Client: What is the target, and where does the binder sit?

Consultant: It is a glycine zipper family protein from Parabacteroides, or possibly one domain of it. The site spans helices and neighbouring loops, mixing hydrophobic and charged residues. All structures and outcomes here are computed predictions about the interface, with no experiment behind them.

Client: The target sequence is: MKKSYYLLTSLLITAILFSCQSIFDQESKVSNNPQDYIGQLHNEGMDYILNEIIKLPKTKSGTKFFDIQYIKKTTISFMKKKELLNKQITKSAYNDTFPDSLNFSDVPISNLQKDYLIRLIDILTVPKEADIKTVTNNIIELENEILQNNNLGENECFPILCGCSVARYSAIYWNENLEKWRVNILGINKSQQKTITTKSGDPEEGFWDGVWDIAKEDAIGAALGALGGAGIGGIGAGPGAIGGGCIASGTEAAHKIF

The starting nanobody is: QVQLQESGGGLVQAGGSLRLSCAASGRTSSVAVMGWFRQAPGKEREFVATIKWKDGSTYYTDSVKGRFTISRDNAKNTVYLQMNSLKPDDTAVYYCAALLYGGSVYFSDNLAFYWGQGTQVTVSS

Computed backbone of the complex, before any changes:
């Protein structure tokens, strides 16, 4: 008789401990992406660009006015400050890497690279309420698949791994900082923030959509920037990724805010 | 996957008009930009016009500015190209394209991730 009580209590205690361990032991995946530093520099670049925007004079309406040329110029300034650009690179080499419209004409992108970038965009095409940890873990799984693909050379992997790194860091950055950008660009205070609505009438809804859309632009901008920067006379694949990502980010963030 | 279906091509005299349509189906929520490319005989495929899916902002190649108008109907997942004042140089196969990247709306055909089958436009003198 007493043996059955101990067995039942042992099974119950084991089930309770397993359930508690599952709840408390939920982990973020660790990235093995060797280009992880590109995403870190992307977020540093976005902070730099915001600090420069804050210095701009206000218009009569109290907003900051700037265009894509300002975002490009400010991105180049960040990259010079971080010593990411060779001072011997000419002004025309910068223009070849960062065209006025972010159009990376004649970028040598392969179908296999496109396939991975499509999958990255699909991971980021989520409902506004999606959990960032779930999305970033899915990107890490994609990174691991890219790293294990024997049909990809190291140079072929580099741009899509830059895109993945920027996607992860950008999503976190914009989730935390998009409202800070809105407030500083629109010239509003905390009381005015509560009266701002989107066209749909729900400011939280528009805010979350903006995060995922910006992360998608940043990821592809970084990948295409790496491809453009790797060309003959270019600024290098790494600097290209940082520049392409930051320009895409500042441009898309401005579109979401205005 | 996204599927693109063009319509509206044909034969028209110089100075005439045509309207092309491109209906998108499938996973259209991943599309950031839609647009048109064209390929004349013996030439590379070239950019014509794009429209951002969400905000409707538009871009055109210089040779069509003021003559062509791109527009969208999000309810039908359809993009239109209104082509006015057509010239013989506008003769080409016109391709609908979809992009997953909206930071640049002026782009080479390498950046298009999805393509339609093409529709022939012929402008006679």
């Amino acid at each position: 008789m007493k043996k059955s009580y101990y067995l039942l209590t042992s099974l119950l205690i084991t089930a309770i401990l397993f359930s508690c361990q599952s709840i408390f032991d939920q982990e973020s995946k660790v990235s093995n992406n060797p280009q992880d530093y590109i995403g870190q520099l992307h977020n540093e670049g976005m902070d730099y660009i915001l600090n420069e925007i804050i210095k701009l004079p206000k218009t009569k309406s109290g907003t900051k006015f700037f265009d894509i040329q300002y975002i490009k110029k400010t991105t180049i300034s960040f990259m010079k400050k971080k010593e990411l650009l060779n001072k011997q690179i000419t002004k025309s080499a910068y223009n070849d890497t960062f065209p006025d419209s972010l159009n990376f004409s004649d970028v040598p992108i392969s179908n296999l690279q496109k396939d991975y970038l499509i999958r990255l965009i699909d991971i980021l095409t989520v409902p506004k309420e999606a959990d960032i940890k779930t999305v970033t873990n899915n990107i890490i799984e994609l990174e691991n698949e890219i790293l294990q693909n024997n049909n990809l050379g190291e140079n072929e992997c580099f741009p899509i791994l830059c895109g993945c790194s920027v996607a992860r860091y950008s999503a976190i950055y914009w989730n935390e900082n998009l409202e800070k950008w809105r407030v500083n660009i629109l010239g509003i205070n905390k009381s005015q923030q509560k009266t701002i609505t989107t066209k749909s009438g729900d400011p939280e809804e528009g805010f979350w959509d903006g995060v995922w859309d910006i992360a998608k632009e940043d990821a592809i901008g970084a990948a295409l920037g790496a491809l453009g920067g790797a060309g003959i006379g270019g600024i290098g694949a790494g600097p290209g990724a940082i520049g392409g990502g930051c320009i895409a980010s500042g441009t898309e963030a401005a579109h979401k805010i205005f | 996957q996204v599927q693109l279906q063009e319509s509206g091509g044909g034969l028209v005299q110089a100075g005439g008009s045509l309207r092309l349509s491109c209906a998108a189906s499938g996973r259209t929520s991943s599309v950031a930009v839609m647009g048109w490319f064209r390929q004349a005989p013996g030439k590379e495929r070239e950019f014509v016009a794009t429209i951002k899916w969400k905000d409707g902002s538009t871009y055109y190649t210089d040779s069509v500015k003021g003559r062509f108008t791109i527009s969208r109907d999000n309810a039908k997942n359809t993009v239109y190209l209104q082509m006015n004042s057509l010239k013989p140089d506008d003769t080409a196969v016109y391709y609908c394209a979809a992009l997953l990247y909206g930071g640049s709306v002026y782009f080479s055909d390498n950046l298009a991730f999805y393509w339609g089958q093409g529709t022939q436009v012929t402008v006679s003198s």

How do we compare candidates?

Consultant: Each is built from and judged against the reference, the best design so far. Swaps are always in the binder, and numbering is sequential along each chain, not an antibody scheme.

Client: What about Arg27 to Tyr, Gly103 to Tyr and Ser108 to Leu?

Consultant: The predicted effect is strongly negative. In the reference, CDR1's Arg27 forms a salt bridge with target Asp122. In CDR3, Gly103's backbone hydrogen-bonds to target Glu217, and Ser108 rests on target Ser105. The candidate has no reliable pose, so its contacts cannot explain the drop.

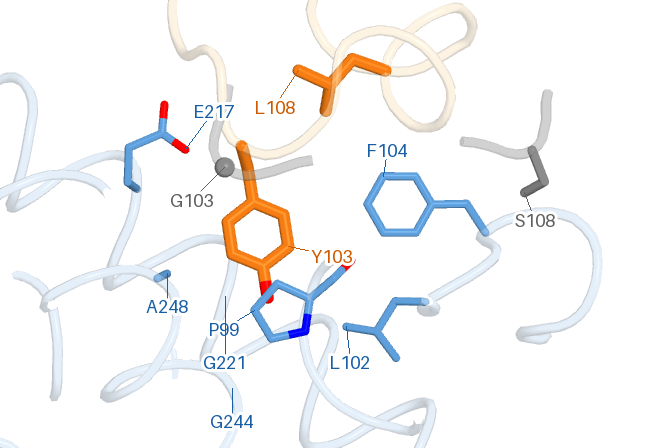
Gly103 to Tyr and Ser108 to Leu near target Phe104 and Glu217, with old side chains gray, new ones orange and target residues blue. Throughout, dashed lines are the polar contacts of just the one model drawn; a bond that most other predictions lack is treated as absent in the text.

Client: And Tyr101 to Asp with Gly103 to Ser?

Consultant: The modelled interface deteriorates sharply. CDR3's Tyr101 lies against target Glu217, Ile220, Gly221, Leu224 and Ala248. Aspartate plausibly suits neither that hydrophobic surface nor the nearby acid, but the candidate cannot be placed confidently.

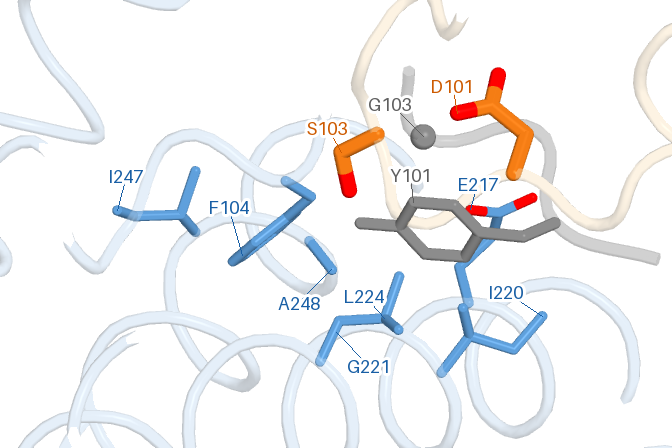
Tyr101 to Asp and Gly103 to Ser beside target Glu217, Ile220 and Leu224.

Client: Ala32 to Glu, Leu100 to Gln and Ser104 to Phe?

Consultant: This is predicted to be highly deleterious, with no dependable pose. Binder Ala32 and Ser104 only graze the target, whereas Leu100 sits on target Ile118 and Ile121. Polarity on that patch could hurt, as could an acid near target Glu217.

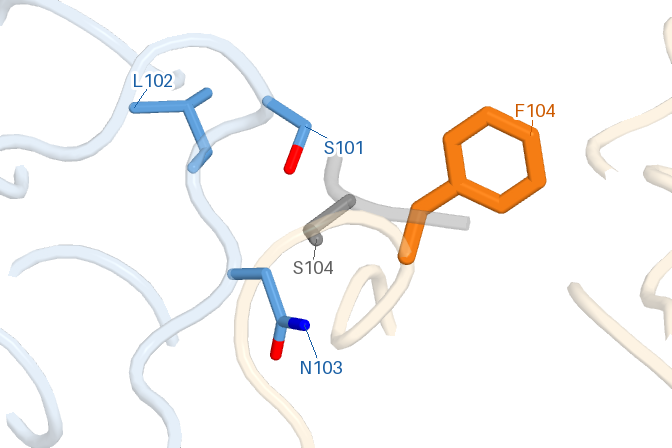
Ser104 to Phe, overlaid on the reference pose, with target Ser101, Leu102 and Asn103.

Client: How about Phe107 to Asp and Leu111 to Arg in CDR3?

Consultant: The predicted effect is very negative. Binder Phe107 has no consistent contact, but Leu111 meets target Leu224, probably a poor partner for a charge. The new contacts are uncertain.

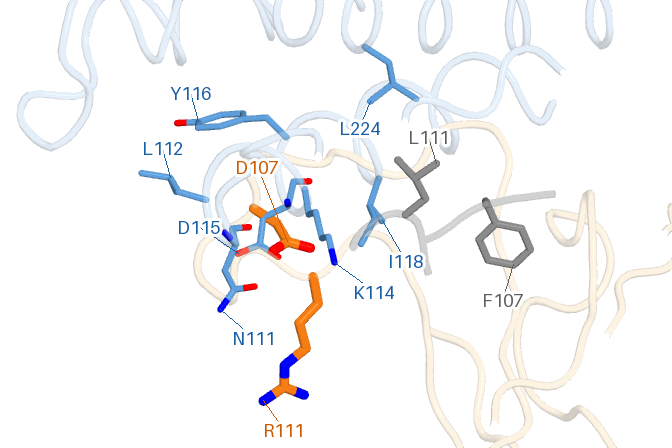
Phe107 to Asp and Leu111 to Arg, overlaid on the reference pose, with target Lys114, Ile118 and Leu224.

Client: What does Leu111 to Met do alone?

Consultant: The modelled interface deteriorates. Methionine keeps the hydrophobic character facing target Leu224, yet no trustworthy pose emerges, leaving the result unexplained. The starting design remains the reference.

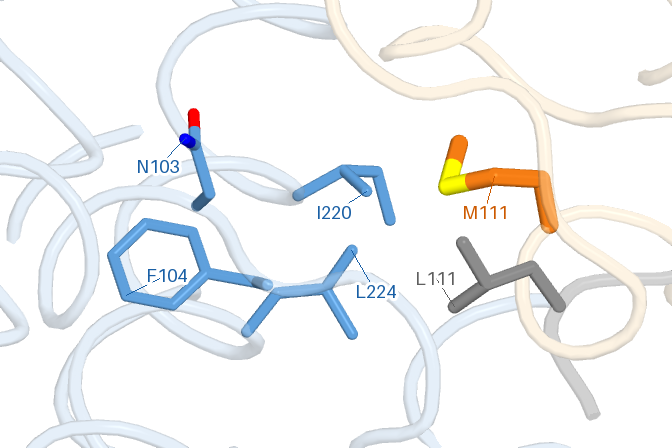
Leu111 to Met near target Phe104, Ile220 and Leu224.

Client: Ser29 to Arg with Gly103 to Phe?

Consultant: The modelled interface improves greatly, and both swaps carry forward. In CDR1, Arg29 only brushes target Thr125 and Lys216, as serine does. Phe103 keeps the backbone bond to target Glu217 and adds packing against target Phe104, Glu217, Ile220, Gly221 and Ala248. Binder Ser108 gains a backbone bond with target Ser105, while Leu111 moves from target Leu224 to Ser105. The ring plausibly covers surface that glycine leaves bare, though neither swap is isolated. The earlier Tyr103 carries a hydroxyl and comes with different swaps.

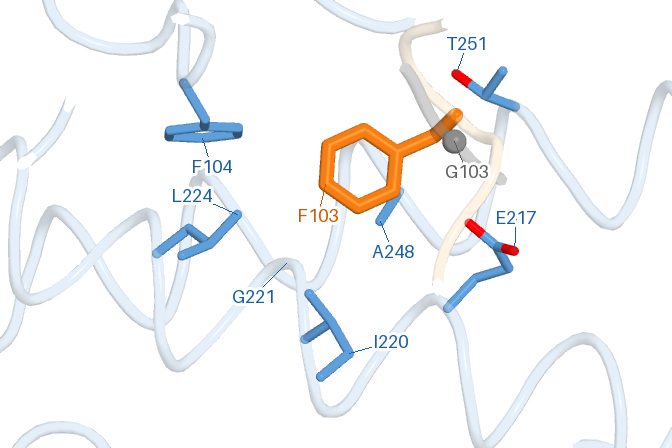
Gly103 to Phe among target Phe104, Glu217, Ile220, Gly221 and Ala248.

Client: Gly102 to Leu and Leu111 to Thr?

Consultant: Together they are predicted to be strongly deleterious, and the pose is unresolved. CDR3's Gly102 bonds through its backbone to target Glu217, where leucine may be too bulky. Threonine may also offer target Ser105 less packing than Leu111 does.

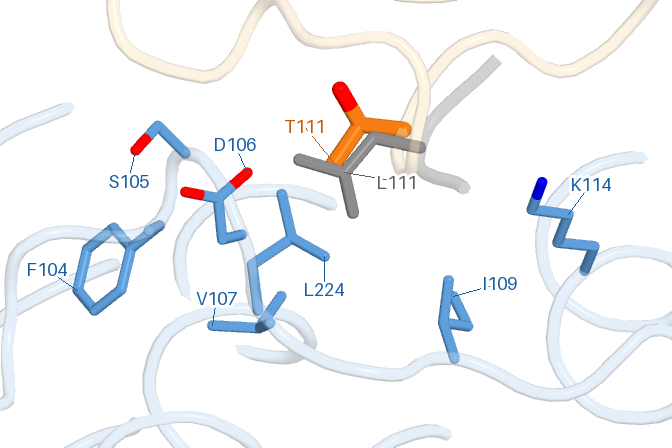
Leu111 to Thr beside target Ser105, Val107 and Leu224.

Client: What about Lys54 to Arg in CDR2?

Consultant: The predicted effect is positive, making this the reference. Lysine pairs with target Asp213. Arginine keeps that salt bridge, adds one to target Glu252 and leans on target Lys256 despite their like charges. Its broad charged group seems suited to spanning both acids.

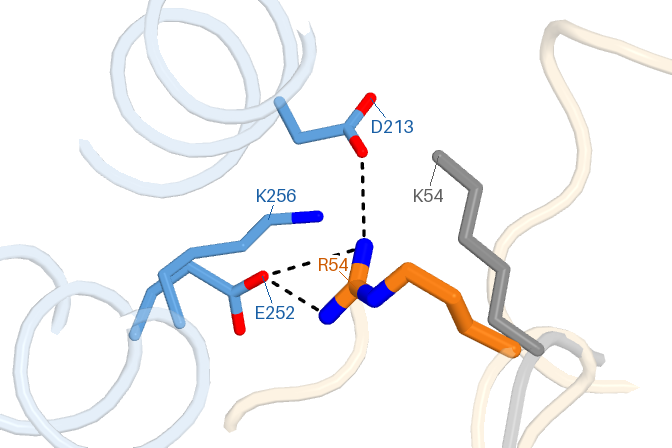
Lys54 to Arg with target Asp213, Glu252 and Lys256.

Client: Ala32 to Lys, Gly102 to Ser and Leu111 to Met?

Consultant: This candidate is predicted to be beneficial, and all three swaps join the reference. In CDR1, where alanine hardly makes contact, Lys32 forms a salt bridge with target Asp213, albeit near target Lys216. Ser102 adds a side-chain hydrogen bond to target Glu217. Met111 extends beyond target Ser105 to Asp106, Val107, Ile109 and Leu224. Meanwhile, Arg54 trades target Asp213 for packing on His255, and Phe103 loses its backbone bond. Since Met111 alone is unfavorable in the starting design, either its surroundings matter or the other swaps outweigh it.

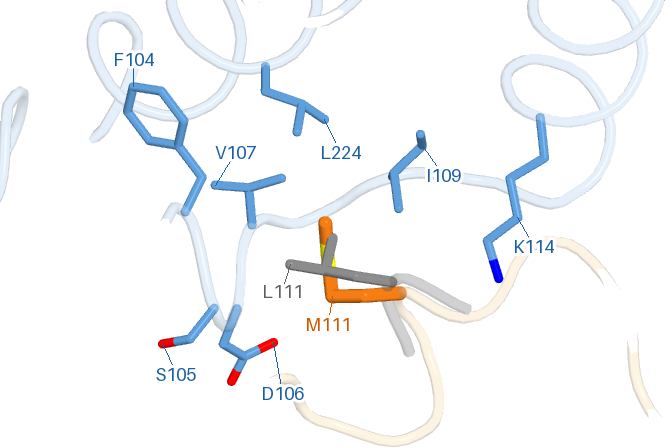
Leu111 to Met with target Ser105, Asp106, Val107, Ile109 and Leu224.

Client: And Phe103 to Val?

Consultant: The predicted effect is negative. Valine merely skims target Phe104, Glu217 and Ala248, losing the ring's contacts with target Ile220, Gly221 and Leu224. This single swap suggests that the position needs reach as well as hydrophobicity.

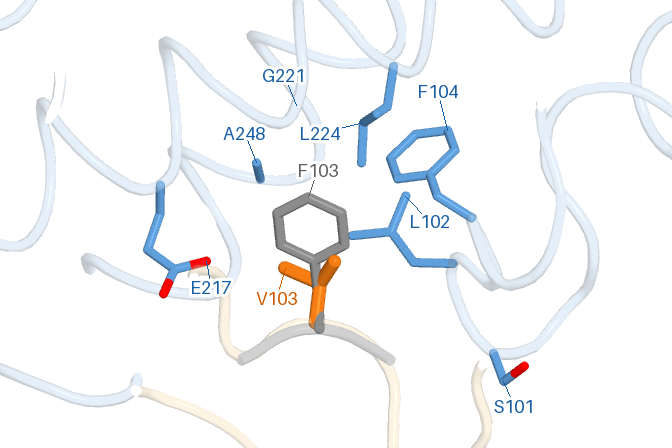
Phe103 to Val near target Phe104, Glu217, Leu224 and Ala248.

Client: Ser30 to Asn, Lys32 to Asn and Ser102 to His?

Consultant: The modelled interface deteriorates markedly. Asn30 turns glancing contacts into packing on target Ile121 and a hydrogen bond to target Thr125. Asn32 and His102 both bond to target Glu217, but Lys32's salt bridge and Ser102's backbone bond disappear. Binder Leu100, Phe103 and Met111 also lose target Ile121, Ile220 and Ile109, respectively. The new contacts apparently cannot repay those losses.

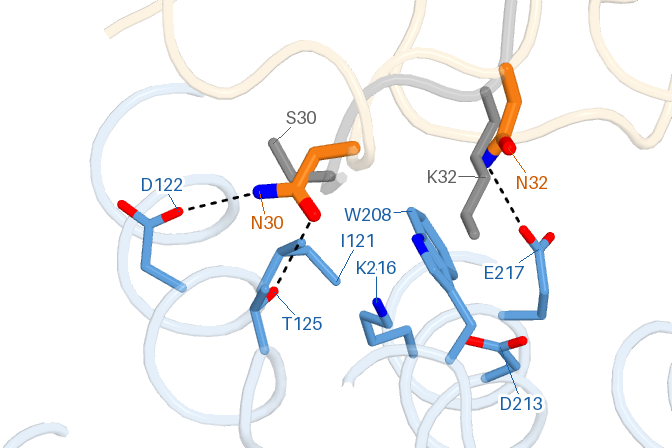
Ser30 to Asn and Lys32 to Asn near target Ile121, Thr125, Asp213 and Glu217.

Client: How do Tyr101 to Val and Phe113 to Gln fare?

Consultant: They are predicted to be very deleterious, and the pose shifts. CDR3's Phe113 covers target Lys114, Leu117 and Ile118, whereas glutamine meets only target Ile121. Val101 keeps target Ile220 and finds new neighbours but loses target Leu224, while Leu100 leaves target Ile118. The two rings may help hold the loop in place.

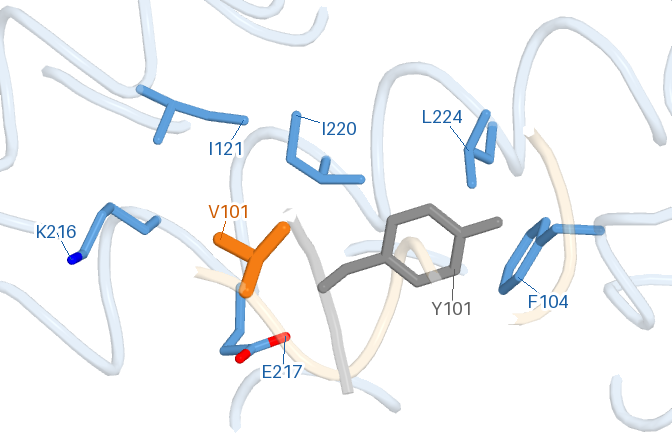
Tyr101 to Val with target Ile121, Lys216, Glu217, Ile220 and Leu224.

Client: Tyr106 to Phe, Ser108 to Tyr and Ala112 to Leu?

Consultant: The predicted effect is strongly negative, without a credible pose. In the reference CDR3, Tyr106 touches target Ser105, Ser108 hydrogen-bonds to target Ser105 and Asp106, and Ala112's backbone bonds to target Lys114. Added bulk might disrupt these close approaches.

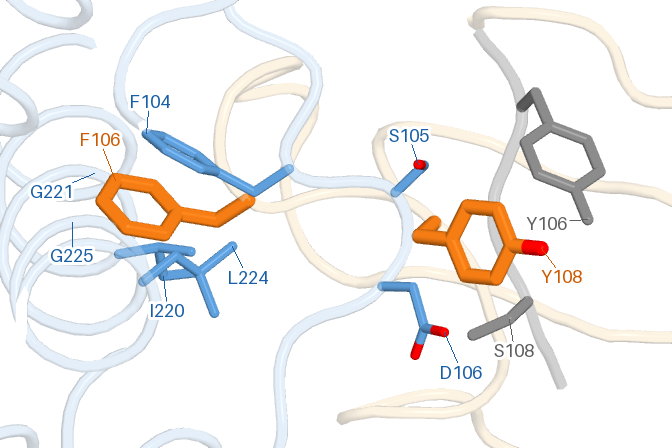
Tyr106 to Phe and Ser108 to Tyr, overlaid on the reference pose, with target Phe104, Ser105 and Asp106.

Client: Tyr101 to Ile, Phe107 to Asn and Met111 to Tyr?

Consultant: Here the modelled interface deteriorates severely. Binder Phe107 is peripheral, but Tyr101 and Met111 both press on target Leu224. Reshaping them could spoil that fit, although the candidate's placement is too uncertain to tell.

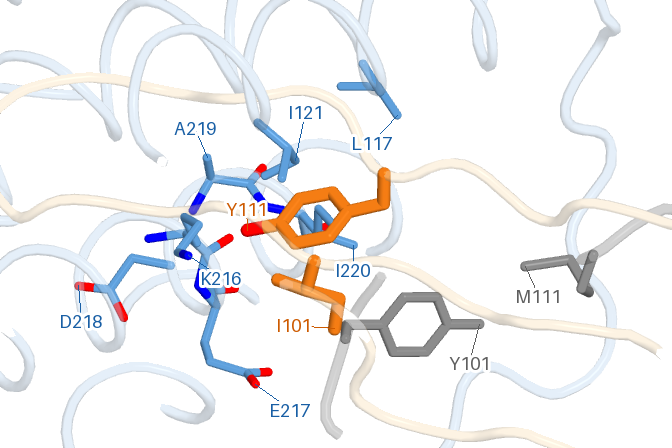
Tyr101 to Ile and Met111 to Tyr, overlaid on the reference pose, with target Leu117, Ile121 and Ile220.

Client: What about Ser102 to Lys?

Consultant: It is predicted to be highly deleterious. Serine engages target Glu217 through both backbone and side chain, while lysine yields no reliable pose despite its complementary charge. The candidates containing Leu102 and His102 also fall behind, so space is probably limited.

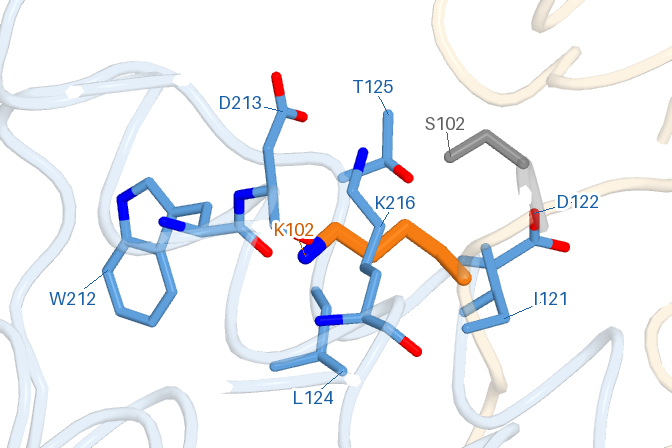
Ser102 to Lys, overlaid on the reference pose, with target Ile121, Asp213 and Lys216.

Client: Which design is best overall?

Consultant: The one carrying Ser29 to Arg, Ala32 to Lys, Lys54 to Arg, Gly102 to Ser, Gly103 to Phe and Leu111 to Met. Its modelled interface is confident and greatly improved over the start.

Its sequence is: QVQLQESGGGLVQAGGSLRLSCAASGRTRSVKVMGWFRQAPGKEREFVATIKWRDGSTYYTDSVKGRFTISRDNAKNTVYLQMNSLKPDDTAVYYCAALLYSFSVYFSDNMAFYWGQGTQVTVSS

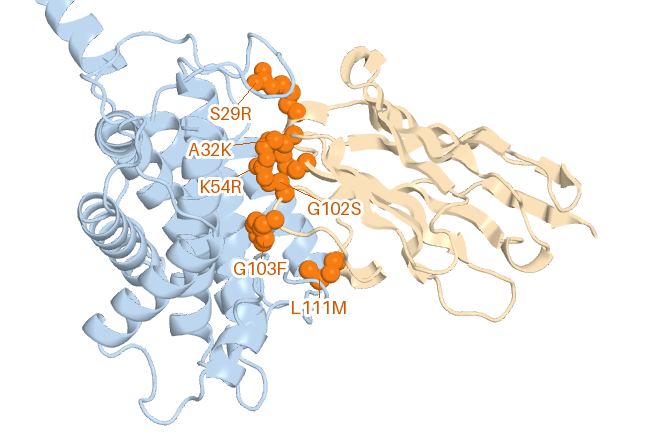
The whole final complex, with the target pale blue, the binder pale orange and side chains that differ from the start as orange spheres.

Client: So what does this target want from a binder?

Consultant: The predictions favor an interface carried by CDR3, with aromatic Tyr101 and Phe103 against target Ile220 and Leu224, and hydrophobic Leu100 and Phe113 around target Ile118. In this setting, flexible Met111 reaches both target Leu224 and the loop around target Val107.

They also favor small hydrogen-bonding residues: Ser102 at target Glu217, and Ser108 at target Ser105 and Asp106. Binder Asn110 and Ala112 add backbone bonds to target Lys114. In CDR1 and CDR2, positive side chains suit the target's acids, with Arg29, Lys32 and Arg54 pairing with target Asp209, Asp213 and Glu252, respectively, in the final model.

Single swaps argue against a long side chain at binder position 102 or a short one at 103. Combined swaps argue, less certainly, against making the hydrophobic contacts polar or adding bulk at binder positions 108 and 112.